Target, a pentatricopeptide repeat-containing protein from Rotaria: MVKGYVGNEMFEKALDLFEQIHLSLTSVIYAIVFNACAKLCNDRAMKIGKKLLAEMPENYRNNNITSTSAIDMLMKFGDVESAERMFRSIKAKGTNIYGALMNGYNLNGESWKCFKIFEEMKEKDIIPDEIAWNVLIGACSKKQDSNTKRVD

Starting minibinder, 73 residues: MTEKEKKKRKKLIYALQAALMVAAHEDGDEKAEEYADILVEESPDPDILKELQKTLKENPEKAPEFVDKILEQ

In silico complex, binder last:
Amino acid sequence: MVKGYVGNEMFEKALDLFEQIHLSLTSVIYAIVFNACAKLCNDRAMKIGKKLLAEMPENYRNNNITSTSAIDMLMKFGDVESAERMFRSIKAKGTNIYGALMNGYNLNGESWKCFKIFEEMKEKDIIPDEIAWNVLIGACSKKQDSNTKRVD
Amino acid sequence: MTEKEKKKRKKLIYALQAALMVAAHEDGDEKAEEYADILVEESPDPDILKELQKTLKENPEKAPEFVDKILEQ
């Protein structure tokens, strides 16, 4: 269903307005623009989203909402390596950031990496919330499907 | 920066925020209400965004008009 067709026009208008603004924005606006870029996922959105992330003040990387959105955007672009670098650069990681990385692995066919991330969460005493558990369950399903396809 | 330039930039930021709020709502984004709450809370002069937030709940077909309304001020 093309439910978001009208929303895409407003996302494009948001990017037009963003390009007219030449100064940094608040961390939450960065997060929402990252989400818009991820939703559009066309060549323009990828260029704008990556440029915005590169220009974002370093201290905004410690905002969990903004960093979660950035990782999700990069994973939806298929840029797993950049998402991993972003993830490693974050000092105080909440469960949402871990969930975004693991969900990104599932989206990009690297679900086996989710289990390594889960081990890291356990080592750091970070308790998965419901969203993170659902992502881990999804990773198990994809691993089971892969093993089933391997007859013998 | 002149007062005229500050007013234009403030207007563009509010228009961007409004466009993002409308787009997230129309997309059915589960986080749309959370983003709207944060944008309103962080705004130093949130009246127009609060009105937009109410419009999105009560009369959403009117919400896109807010972007143009802000730009025309």

The site on the target is mostly helical. It offers hydrophobic side chains, including M10, F11, A14, L17, F18, V28, I29 and I32, alongside polar N35 and positively charged K13 and K39. A loop contributes I21, H22, L23, L25 and T26.

All structures and binding outcomes here are computed, and none has been measured. Each design is compared with its parent, the best design up to that point.

## Design 1: I13Y + A24F

Were the binder to take on I13Y + A24F, the predicted result would be a large improvement in binding. The starting binder has no reliable placement, but now its first helix settles against the target. Binder Y13 rests on target L25 and I29, while binder F24 fits among target F11, I32, N35, A36 and K39. The rings plausibly anchor separate parts of the helix, though this comparison cannot divide the credit. This design becomes the parent.

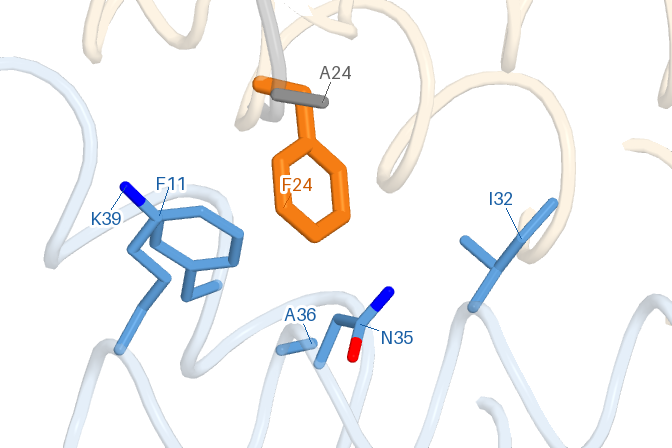
A24F, with the old side chain in gray, the new one in orange, and target F11, I32, N35, A36 and K39 in blue. Throughout, dashed lines are the polar contacts of just the one model drawn; the text follows the consensus of the predictions, so the two can differ.

## Design 2: L16V

Given L16V, the model expects greatly diminished binding. In helix 1, binder L16 reaches target A14, F18 and I21. The shorter valine meets target L17 and F18, and binder A15, L20 and L39 also lose contacts. Leucine's reach seems to help seat the surrounding interface, and it stays.

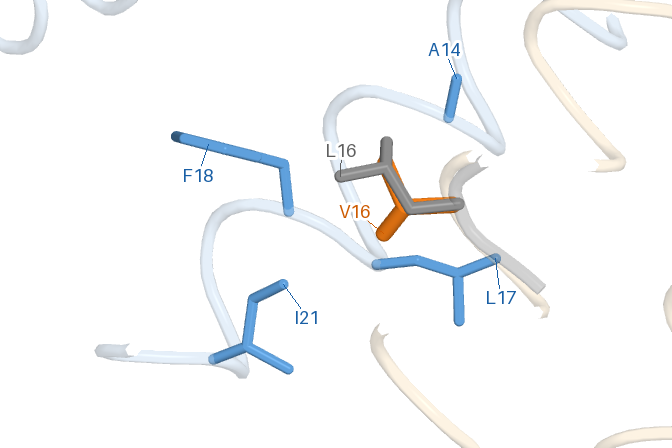
L16V beside target A14, L17, F18 and I21.

## Design 3: E26D + D29Q

Put simply, E26D + D29Q is predicted to make the binder stick far less tightly. Binder position 26 trades packing on target V6 for contact with target G7, including a backbone hydrogen bond. In the binder's loop, neutral Q29 loses the salt bridge that D29 makes with target K39. Binder Y13, F24 and L39 also lose some packing. The missing charge is a plausible cause, but neither mutation is tested alone. Both are dropped.

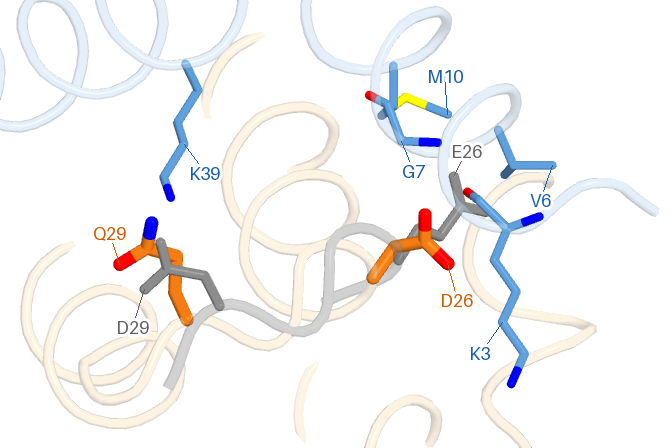
E26D + D29Q near target V6, G7 and K39.

## Design 4: L39A

Were the binder to adopt L39A, a large loss of binding would be expected. From helix 2, binder L39 lies against target I29 and I32. Alanine makes no lasting contact, and binder D27 also comes away from target K39. The second helix apparently supplies useful hydrophobic coverage, and the parent keeps its leucine.

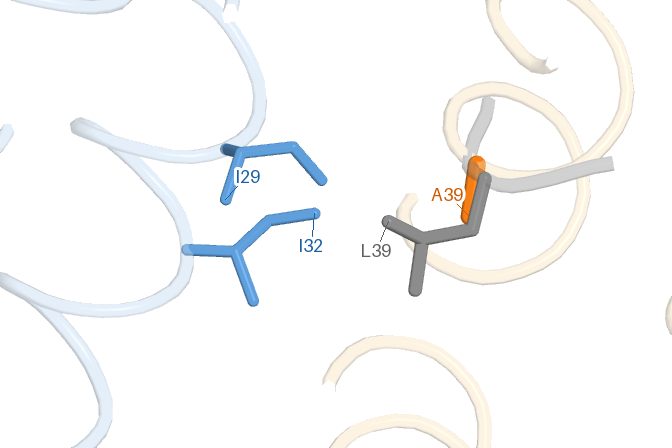
L39A opposite target I29 and I32.

## Design 5: R9F

Given R9F, the model expects much weaker binding. Binder R9, early in helix 1, leans on L23 in the target's loop. With phenylalanine, the binder can no longer be placed reliably, so there are no new contacts to explain the result. A nearby leucine is evidently no guarantee that a ring will suit. The parent stands.

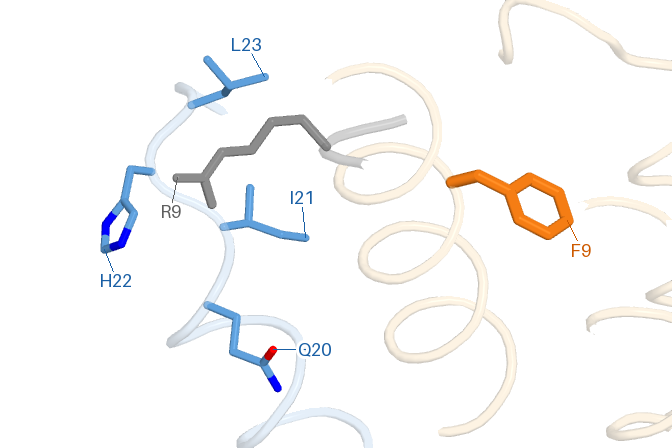
R9F laid onto the parent's pose, with target Q20, I21, H22 and L23.

## Design 6: F24A

Put simply, F24A makes the modelled binder hold on far less tightly. This reversal isolates a mutation from design 1. Alanine only grazes target F11 and gives up target I32, N35, A36 and K39, while binder D29 loses its salt bridge to that lysine. The ring therefore matters in its own right, probably by burying surface and steadying the neighboring charge pair. F24 stays.

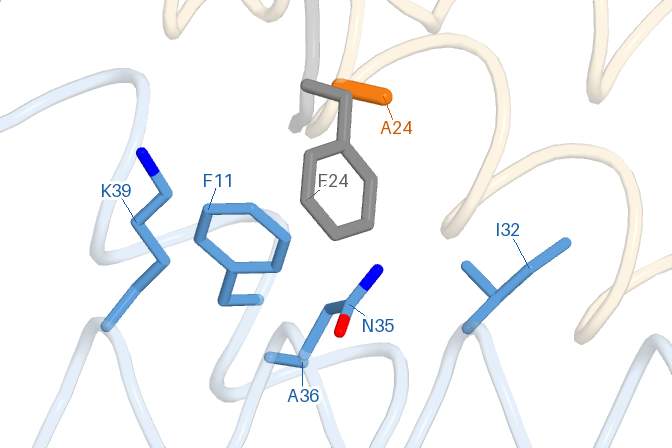
F24A among target F11, I32, N35, A36 and K39.

## Design 7: A19G + E42F

Were the binder to carry A19G + E42F, predicted binding would fall sharply. Binder A19 sits against target M10 and A14, which glycine hardly reaches. In helix 2, binder E42 hydrogen bonds to target T26, whereas phenylalanine finds no stable partner. Lost packing, a more flexible helix or a poorly accommodated ring could each contribute. Neither mutation is kept.

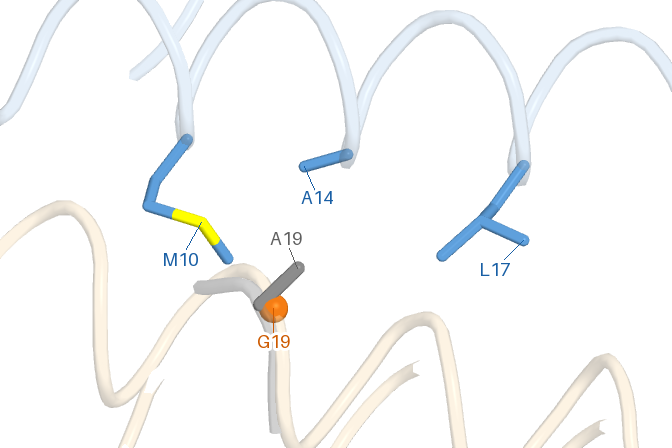
A19G facing target M10, A14 and L17.

## Design 8: A15Y

Given A15Y, the model expects diminished binding. The tyrosine in helix 1 keeps alanine's contact with target L17 and adds target K13. However, binder L12, L39 and V67 separate from target Q20, I29 and K13, respectively. The bulky ring may gain its own contact by displacing others. The parent retains A15.

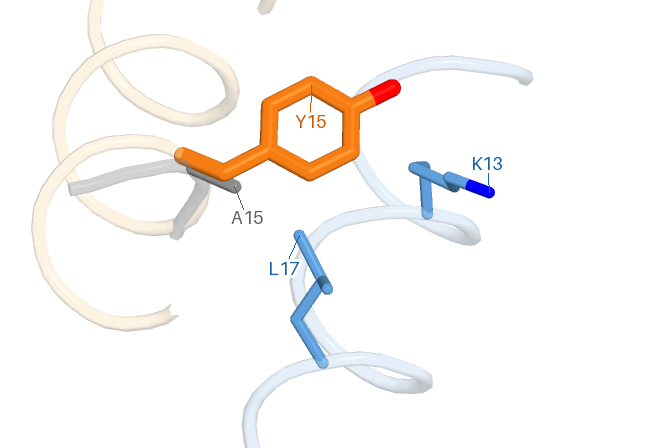
A15Y beside target K13 and L17.

## Design 9: Q17K

Put simply, Q17K is predicted to loosen binding greatly. Binder Q17, in helix 1, only brushes target I29, yet lysine leaves the complex without a dependable arrangement. That faint contact does not explain the loss, although a charge so near hydrophobic surface might be costly to bury. Glutamine stays.

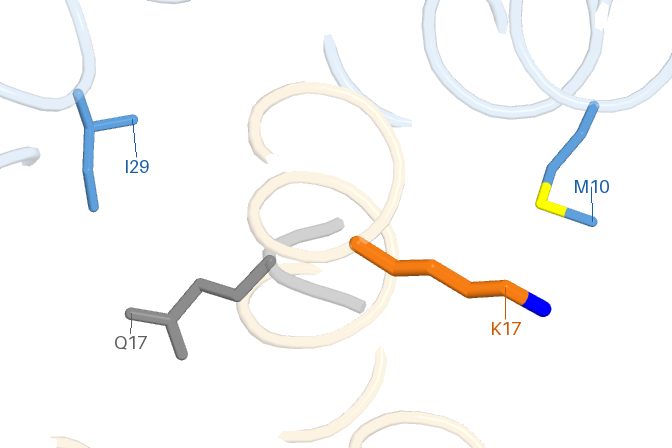
Q17K with target M10 and I29.

## Design 10: P64H

Were the binder to take on P64H, predicted binding would be about the same. In helix 4, binder P64 skims target M10, and histidine lies more fully against it. Closer contact here brings no evident benefit, so the mutation is not carried forward.

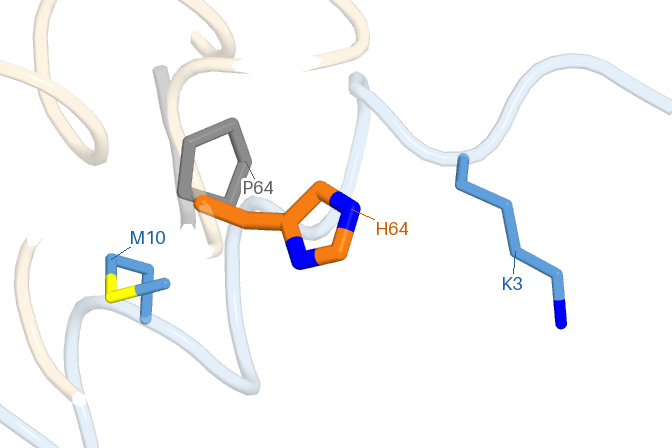
P64H near target K3 and M10.

## Design 11: A23G

Given A23G, the model expects improved binding. Binder A23 presses on target M10 and F11, while glycine makes only light contact with these and target G7. The contacts alone do not explain the gain, and glycine usually destabilizes helices. Perhaps removing the methyl group relieves crowding next to binder F24. This design becomes the parent.

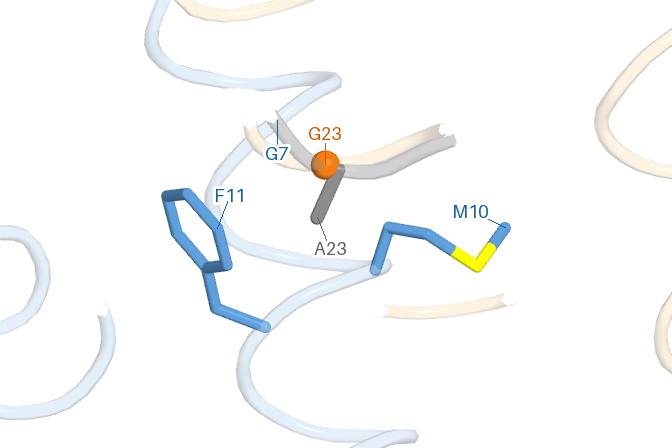
A23G opposite target G7, M10 and F11.

## Design 12: R9N

Put simply, R9N is predicted to make the binder stick more tightly. Asparagine keeps arginine's contact with target L23, and also touches target H22 and hydrogen bonds to its backbone. Elsewhere, binder L16 gains contact with target F18, while binder D68 loses a salt bridge to target K13. A short amide seems to match this loop's backbone better than long arginine or the nonpolar ring of design 5. This design becomes the parent.

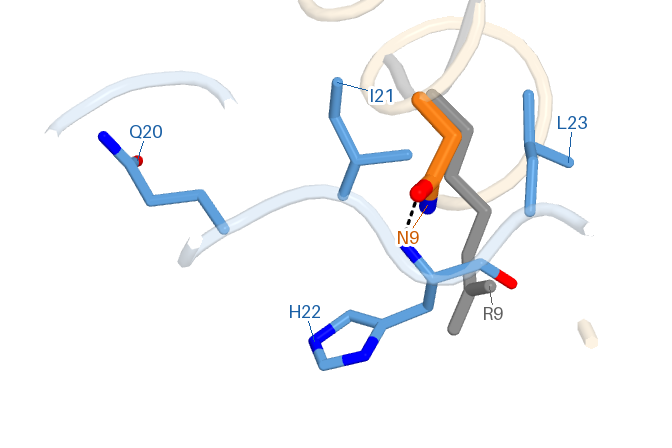
R9N beside target Q20, I21, H22 and L23.

## Design 13: K10F + E42Q

Were the binder to adopt K10F + E42Q, little change in binding would be expected. Binder F10 rests on target L23, which lysine only grazes. Binder Q42 preserves the hydrogen bond to target T26, while its packing shifts from target T26 and V28 to I29. Neither charge appears essential, unless the effects cancel. The parent is unchanged.

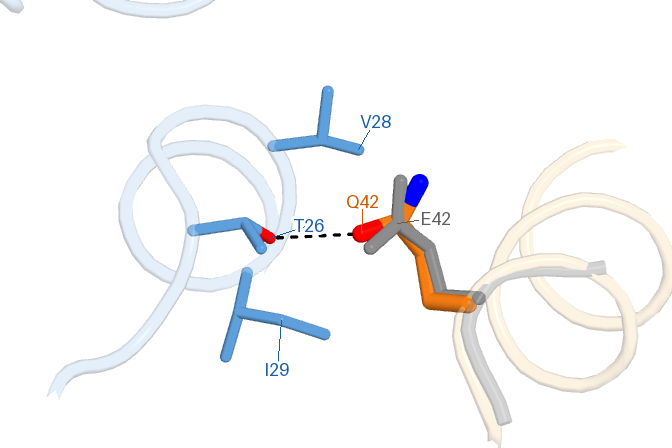
E42Q with target T26, V28 and I29.

## Design 14: E42T

Given E42T, the model expects essentially unaltered binding. Threonine still meets target V28 but loses target T26, hydrogen bond included. Binder L20 picks up target V33 as binder L16 lets go of target F18. The hydrogen bond thus looks dispensable, and its loss alone is unlikely to explain design 7. The parent keeps E42.

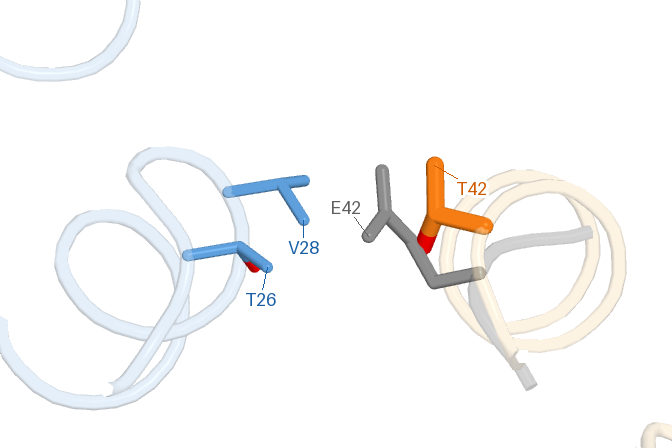
E42T next to target T26 and V28.

## Design 15: V22M + F24I

Put simply, V22M + F24I leaves the binder with a far weaker predicted grip. Binder position 22 contacts target M10 with either side chain. Binder I24, however, retains only target F11, and the salt bridge from binder D29 to target K39 disappears. The resemblance to design 6 points to the missing ring, though methionine may share the blame. Both mutations are dropped.

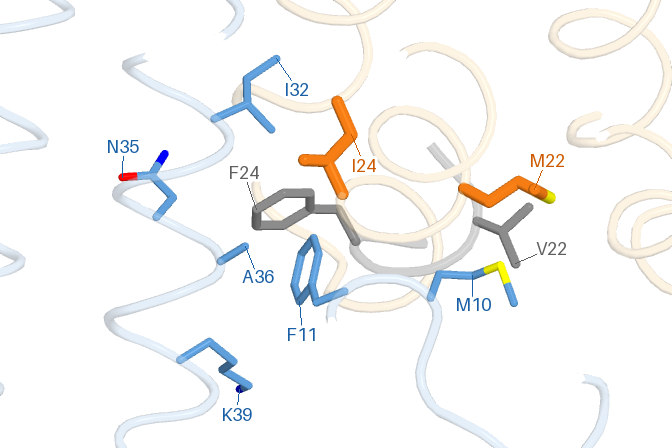
V22M + F24I with target M10, F11, I32, N35, A36 and K39.

## Design 16: K10E + L12M

Were the binder to carry K10E + L12M, computed binding would hardly change. Binder position 10 only skims target L23 with either charge. Binder M12 keeps leucine's contacts with target Q20 and I21 and adds target L17, while binder D68 regains its salt bridge to target K13. Both helix 1 positions appear tolerant, and the parent stands.

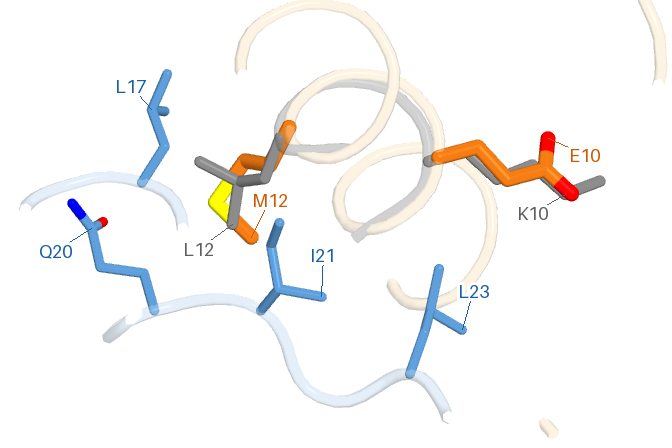
K10E + L12M near target L17, Q20, I21 and L23.

## Design 17: E42D

Given E42D, the model expects binding much like the parent's. The shorter aspartate still touches and hydrogen bonds to target T26 but no longer reaches target V28. Together with glutamine and threonine, it suggests that various polar side chains serve equally well here. E42 stays.

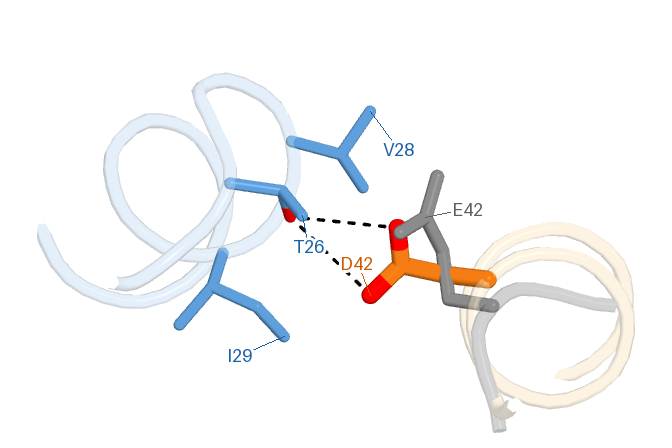
E42D beside target T26, V28 and I29.

## Design 18: L20V

Put simply, L20V is predicted to make the binder stick less tightly. From helix 1, binder L20 spans target A14 and I32, whereas valine reaches only I32. As at binder position 16, a shorter side chain that branches close to the backbone probably fills the space less well. The parent keeps L20.

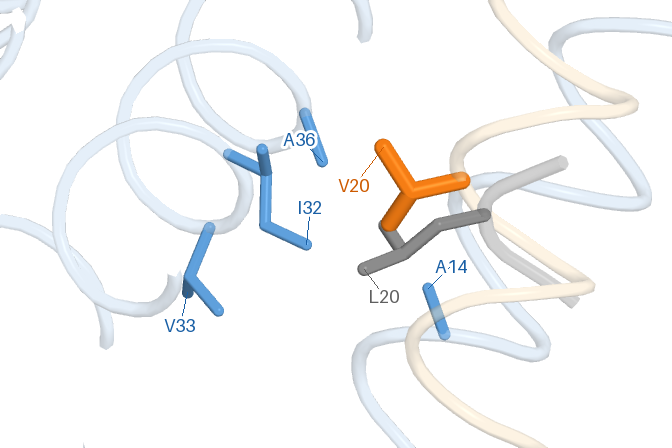
L20V among target A14, I32, V33 and A36.

## What this target wants from a binder

The best design overall is design 12, which carries R9N + I13Y + A23G + A24F. It has a confidently modelled interface and far better predicted binding than the starting binder.

Final sequence: MTEKEKKKNKKLYYALQAALMVGFHEDGDEKAEEYADILVEESPDPDILKELQKTLKENPEKAPEFVDKILEQ

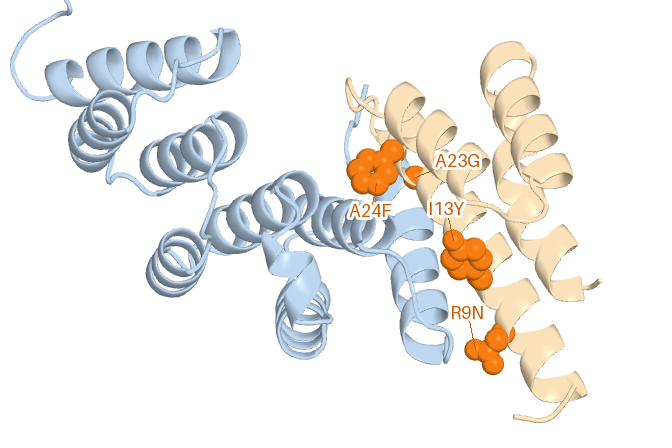
The whole final complex, with the target in pale blue, the binder in pale orange, and side chains that differ from the start as orange spheres.

The predictions favor a long helix laid across the target's hydrophobic surface, supported by a second helix. The clearest preferences on the binder are phenylalanine at 24, between target F11, I32 and their neighbors, and leucine at 16, 20 and 39. Binder Y13 covers target L25, though its contribution is never isolated. Small residues suit other places on the binder, with alanine preferred to tyrosine at 15 and glycine to alanine at 23.

Around this core, the predictions favor asparagine at binder position 9, facing the backbone of target H22. Binder D27 and D29 pair with target K39 and seem worth keeping acidic, though neither is tested alone. Binder position 42 accepts several polar residues, and positions 10, 12 and 64 tolerate the mutations tried.

The predictions argue against shortening the binder's core leucines, removing its ring at 24, or introducing phenylalanine at 9 or lysine at 17. They also disfavor the pairs A19G + E42F and E26D + D29Q. An added contact does not by itself improve predicted binding, so each side chain is best judged by how the whole interface settles around it.